A nanobody against a HicB-like antitoxin

The surface this nanobody covers on the HicB-like antitoxin domain is a helical face with nonpolar residues in the middle and acidic ones at either end. A loop borders one side, and a short helix running into a charged loop borders the other. Every structure and binding outcome here is predicted, not measured.

Target: MRYVYPCNIEGNETDGDGFTAIFPDVNGAITGGFTFKEALINAEDCLVVALSACVDCYEELPTPSPYQKGQELLTVQPVIAAQLDLYTAMREQNIGLPQLAQRLGISEDAAAPLLSLDYRTPIGQVIEAMYAVGCAPAVTEQVA

Starting nanobody: EVQLVESGGGLVQAGGSLRLSCVASGIDISRDMLAWYRQPPGNERDWVATISPSATLYADSVKGRFTVSRDNAKNTLYLQMNSLEPEDTATYYCWDRRNHIWGQGTLVTVSS

Predicted starting complex, target first:
Amino acid sequence: MRYVYPCNIEGNETDGDGFTAIFPDVNGAITGGFTFKEALINAEDCLVVALSACVDCYEELPTPSPYQKGQELLTVQPVIAAQLDLYTAMREQNIGLPQLAQRLGISEDAAAPLLSLDYRTPIGQVIEAMYAVGCAPAVTEQVA
Amino acid sequence: EVQLVESGGGLVQAGGSLRLSCVASGIDISRDMLAWYRQPPGNERDWVATISPSATLYADSVKGRFTVSRDNAKNTLYLQMNSLEPEDTATYYCWDRRNHIWGQGTLVTVSS
């Protein structure tokens, strides 16, 4: 899967101190939970939030470091991965939302959800946008 | 109709504190990814912080000084700003990412 990031989840389950989850490759991406499972669920959400900040600032997505023993490998839902593919293609062409909207023949407000990193965005619309910028969707995105 | 309305801005001395509010109407923001942005005078809009149901992320320039929180019963997003500096002077906007709706902003002025 694309957009897979190692995450350090540290702590213990014996007392109320809980667990801390940190993404070494993603600046400021830190969260936690009272249990390991809670920290893991929160870390998945934290990754999407951190990548959304990169998209909002029109910045290059962070490059994942190689897996190290003891780390968890976390990723994003397929529809969010498709939106990140679209964003990456847009950055490569140095275009923003106005140009994407123009290519699709829609308003910027109608195009904005295509980069929202929201799992509720219809994947078919993201795929159409990827074709508009000359980006071939991955096999898993084509099925959805 | 979906609206976001910011309030709580004003004039404050350096080192002071302010709490901004962003009240949502026409949508339930409890599960939305929301953000605070600021636009310093004569400059581009800068990202400040983003909050989701279970995660919060801050720009490096505000970490440790600013805290974002959410009150789902009041459908309201907050920004607590402490240890304010003159460089924090800006119009502050809240933004609902999913719906692509911006508020009109609230001005914060920090004097030395």
């Amino acid at each position: 899967m694309r957009y897979v990031y190692p995450c350090n989840i540290e702590g213990n389950e014996t007392d109320g101190d809980g667990f801390t989850a940190i993404f070494p490759d993603v600046n400021g991406a830190i969260t936690g939970g009272f249990t390991f499972k809670e920290a893991l669920i929160n870390a998945e959400d934290c990754l999407v939030v951190a990548l959304s900040a990169c998209v909002d600032c029109y910045e290059e997505l962070p490059t994942p470091s190689p897996y190290q023993k003891g780390q968890e490998l976390l990723t994003v839902q397929p529809v969010i991965a498709a939106q990140l593919d679209l964003y990456t293609a847009m950055r490569e062409q140095n275009i923003g939302l106005p140009q994407l909207a123009q290519r699709l023949g829609i308003s910027e407000d109608a195009a904005a959800p295509l980069l929202s990193l929201d799992y509720r965005t219809p994947i078919g619309q993201v795929i159409e946008a990827m074709y508009a910028v000359g980006c071939a969707p991955a096999v898993t995105e084509q099925v959805a | 109709e979906v609206q976001l309305v910011e309030s709580g801005g004003g004039l404050v001395q350096a080192g002071g504190s302010l709490r901004l509010s962003c009240v949502a109407s026409g949508i339930d923001i409890s599960r939305d990814m929301l953000a605070w942005y600021r636009q310093p005078p004569g400059n581009e809009r800068d990202w400040v912080a983003t909050i989701s149901p279970s995660a919060t992320l801050y720009a490096d320039s505000v970490k440790g000084r600013f805290t974002v929180s959410r009150d789902n019963a009041k459908n309201t997003l907050y920004l607590q700003m402490n240890s304010l500096e003159p460089e924090d002077t800006a119009t502050y906007y809240c933004w609902d990412r999913r719906n692509h709706i911006w508020g009109q902003g609230t001005l914060v002025t920090v004097s030395s």

Numbering is sequential along each chain, not by an antibody scheme. At the start, the binder's M33, T50, A55 and L57 gather around target V49. Its CDR2 serines hydrogen-bond to target D45, while in CDR3, R97 forms a salt bridge with target D56. Each step modifies the incumbent, the best design so far.

The first step combines P53Y and R97Y, and predicted affinity decreases. The variant has no reliable pose, so its contacts are unknown. Binder P53 only grazes target D45, whereas R97 pairs with D56 and bonds to the backbone of L115 and S116. Losing that arginine is the likelier problem, though the swaps are not separated. The starting design stays.

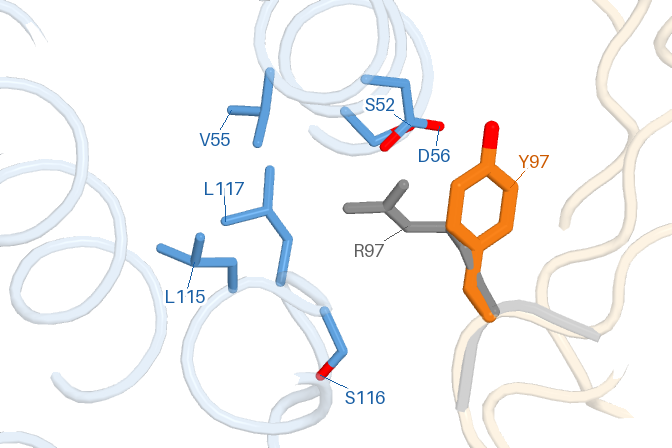
R97Y laid onto the earlier pose near target D56, L115 and S116, with the old side chain gray, the new one orange and target residues blue. In every panel, a dashed line is a polar contact in that particular model; only those that persist from model to model count as bonds in the text.

L57W with R98E likely makes a looser binder than the incumbent, and both are dropped. Again the model cannot place the variant with confidence. Tryptophan may be too bulky where leucine meets target G28, V49 and A50. Glutamate removes a like-charge pairing with target R120 but could create another with D118. Either might be responsible.

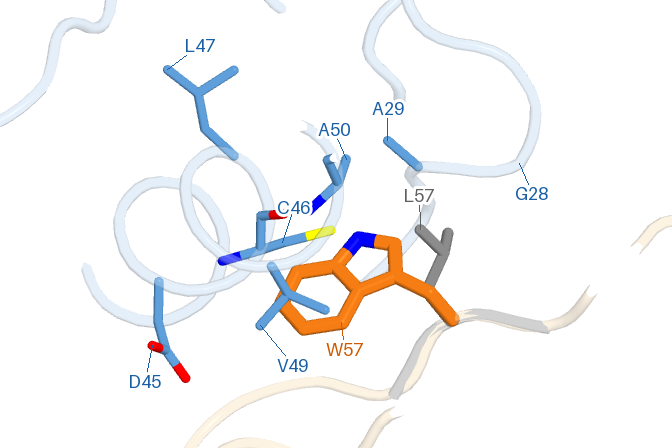
L57W laid onto the earlier pose beside target G28, V49 and A50.

Once R98Y and H100N are introduced, the predicted binding tightens, and both are kept. Tyrosine lies against target D118 and R120 as arginine did, but without bringing a positive charge up to R120. Asparagine keeps the contact with target A112 and adds a hydrogen bond to D109. Both changes make chemical sense, and this step cannot divide the credit.

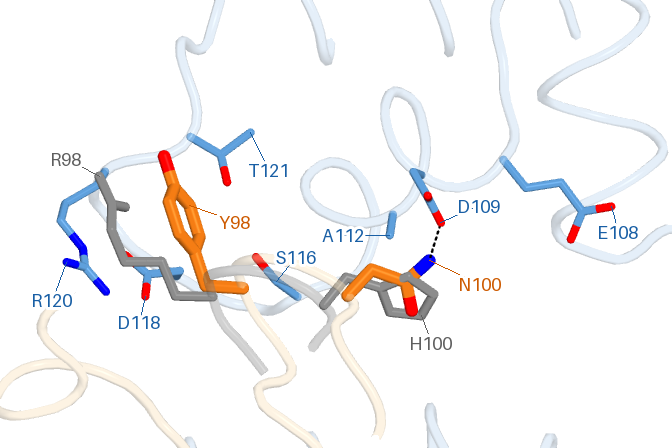
R98Y and H100N with target D109, A112, D118 and R120.

The binder with L57I should bind more avidly than the incumbent, and replaces it. The leucine, having lost touch with target V49 in the previous step, rests on G28 and A50. Isoleucine meets A29, V49 and A50, so branching nearer the backbone seems to fit this nonpolar patch better.

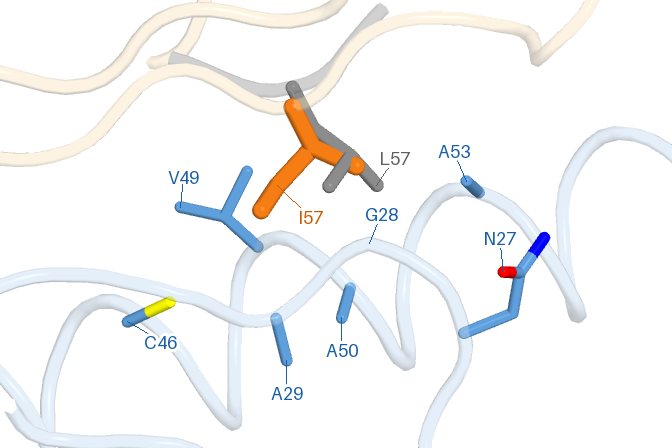
L57I among target G28, A29, V49 and A50.

Swapped in together, S52N and Y98S severely impair predicted binding and are discarded. At binder position 52, asparagine trades serine's hydrogen bond to the target D45 side chain for one to its backbone, and presses against D45 and V49. At 98, serine bonds to target D118 but gives up the ring's packing against D118 and R120. Crowding at one site or lost coverage at the other could explain the drop.

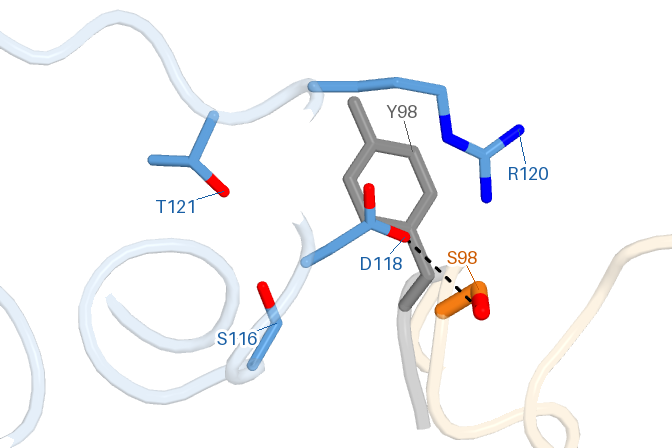
Y98S beside target D118 and R120.

With A55S, computed affinity holds about level. Serine keeps alanine's contact with target C46, touches V49, and hydrogen-bonds to D45 and the C46 backbone. Those bonds may merely repay the cost of taking a hydroxyl out of water. The incumbent keeps its alanine.

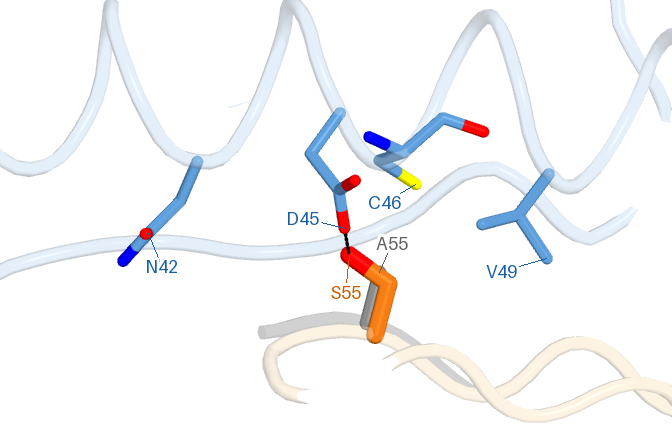
A55S near target D45, C46 and V49.

M33I likely loosens binding, so methionine stays. In the incumbent, this CDR1 side chain rests on target V48, V49 and S52, all of which isoleucine only brushes. The shorter, stiffer residue apparently lacks the reach.

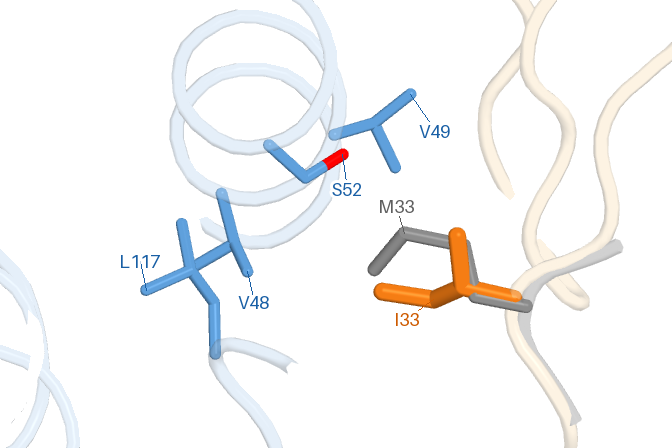
M33I facing target V48, V49 and S52.

Once T50V is made, the binder is predicted to be weaker, and threonine is retained. Valine keeps the contact with target V49 and adds A53, but binder M33 loses its contact with target S52. That disturbance may matter, although the contacts do not clearly explain why such a similar shape does worse.

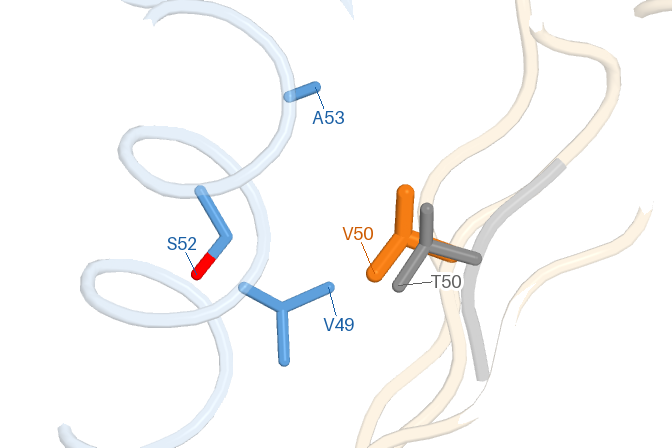
T50V next to target V49, S52 and A53.

The R97A variant should bind far less avidly than the incumbent and is rejected. No dependable pose emerges. Alanine can supply neither the salt bridge to target D56 nor the hydrogen bond to the S116 backbone. Since this swap is made alone, it is good evidence that the arginine anchors the modelled complex.

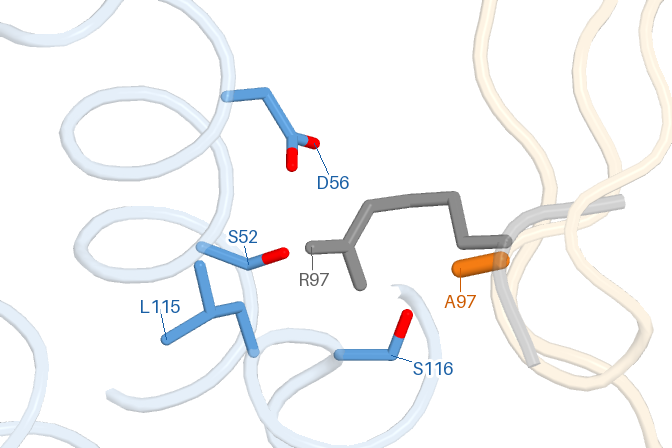
R97A with target D56, L115 and S116.

Swapping in S52G boosts predicted binding, and this becomes the incumbent. The binder gives up a hydrogen bond to target D45, and glycine makes only glancing contact with V49, so the contacts do not account for the gain. Perhaps the extra room or backbone freedom lets CDR2 settle, which would also fit the poor showing of the asparagine variant.

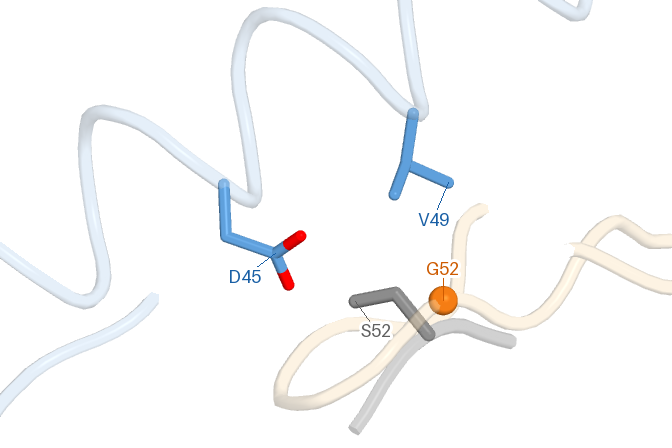
Binder S52G near target D45 and V49.

As a result of M33L and A55R, predicted affinity falls sharply, and neither is kept. Leucine only skims target V49 and S52, where methionine sits snugly. Arginine keeps the C46 contact and bonds to the backbone of target G28 and I30, but binder T50 loses V49 and I57 loses A29. A short residue at 33, a bulky one at 55, or both may unsettle the nonpolar core.

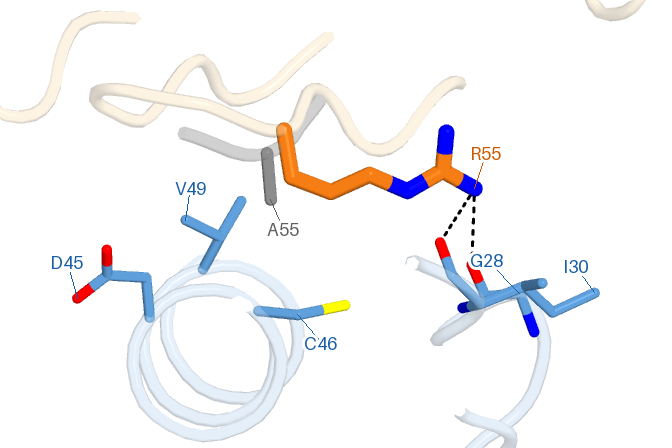
A55R with target G28, I30 and C46.

I57Y likely leaves the binder neither tighter nor looser, and isoleucine stays. Tyrosine bonds to the backbone of target N27 and spreads over G28, A29, A50 and A53. However, the V49 contact goes, and binder R97 loses some packing against target D56. An aromatic ring evidently fits, with gains and losses that may cancel.

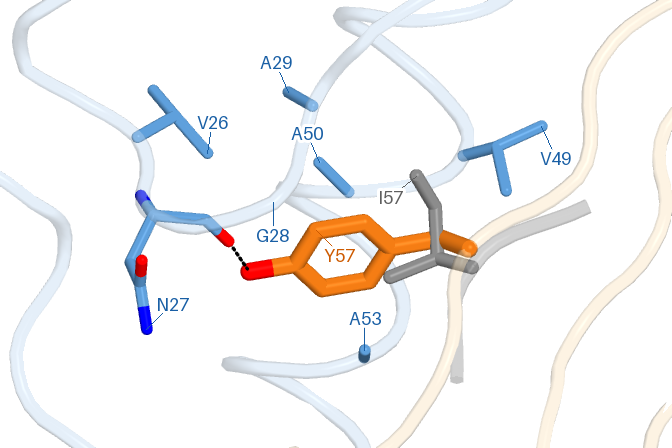
I57Y with target N27, G28, A29, A50 and A53.

Once A55G and I57L go in, the modelled binding becomes much weaker, so both are dropped. Glycine makes a backbone hydrogen bond to target D45 but gives up alanine's contact with C46. Leucine touches target G28, A29 and A50 while missing V49, and binder W47 loses target C57. Leucine has already trailed isoleucine, but glycine's share of this larger drop is unknown.

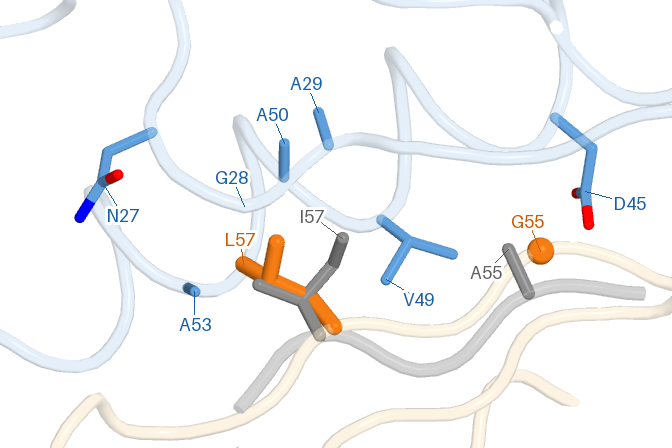
A55G and I57L near target G28, A29, D45, V49 and A50.

The binder with P53R should bind more avidly than the incumbent, and the swap is kept. Proline scarcely reaches target D45, whereas the new residue hydrogen-bonds to it through the backbone. Arginine has the backbone NH that proline lacks, which may matter more than its charge, since no salt bridge appears.

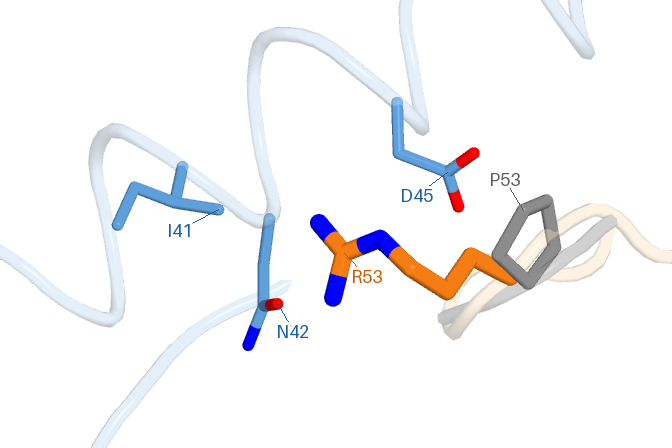
P53R beside target N42 and D45.

Swapping back with N100H does not appreciably alter predicted binding, so asparagine remains. Histidine contacts target D109 and A112 without the hydrogen bond to D109. That bond seems dispensable, hinting that R98Y drove the earlier paired gain, though the background has since changed.

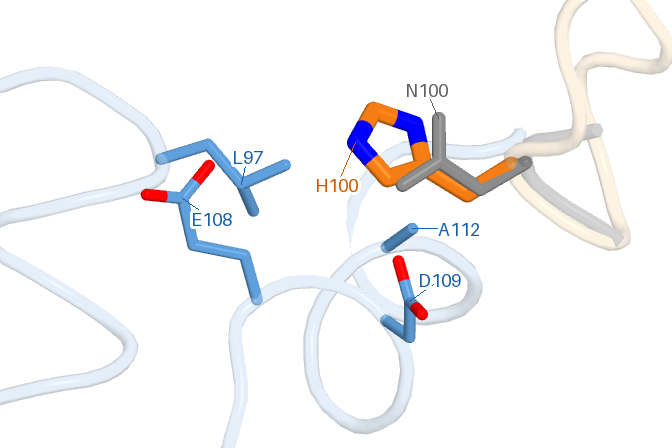
N100H with target D109 and A112.

The best design overall carries S52G, P53R, L57I, R98Y and H100N. It has a confidently modelled interface and is predicted to bind far better than the start.

Final nanobody: EVQLVESGGGLVQAGGSLRLSCVASGIDISRDMLAWYRQPPGNERDWVATIGRSATIYADSVKGRFTVSRDNAKNTLYLQMNSLEPEDTATYYCWDRYNNIWGQGTLVTVSS

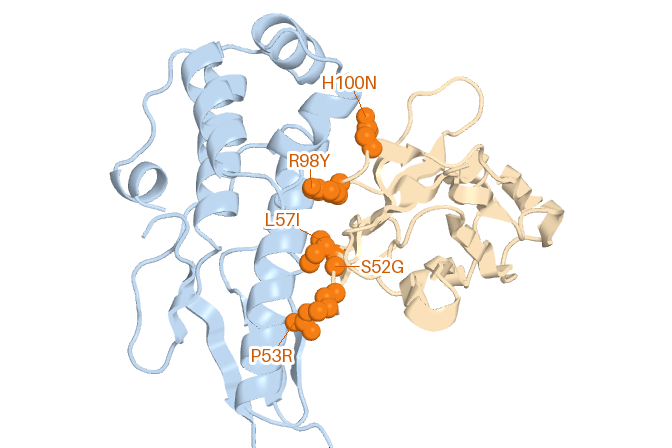
The final complex, with the target pale blue, the binder pale orange and side chains that differ from the start as orange spheres.

The predictions favor a binder that keeps R97 against target D56 and the L115 and S116 backbone. Around target V49, they favor methionine's reach at binder 33, threonine at 50, and isoleucine or tyrosine at 57. Near target D45, they favor glycine at 52, arginine over proline at 53, and a small alanine or serine at 55, with S54 supplying hydrogen bonds. Tyrosine at 98 suits target D118 and R120, while 100 accepts asparagine or histidine. Untested supporting contacts come from binder W47 on target A53 and C57, W95 on D56, D60 to N27, and D32 to R120.

The swaps to avoid are those that remove R97, shorten M33 or put valine at 50. Larger residues at 52 and 55 are also suspect, though tried only in pairs. An added hydrogen bond is not enough by itself, particularly when it comes at the cost of nonpolar packing.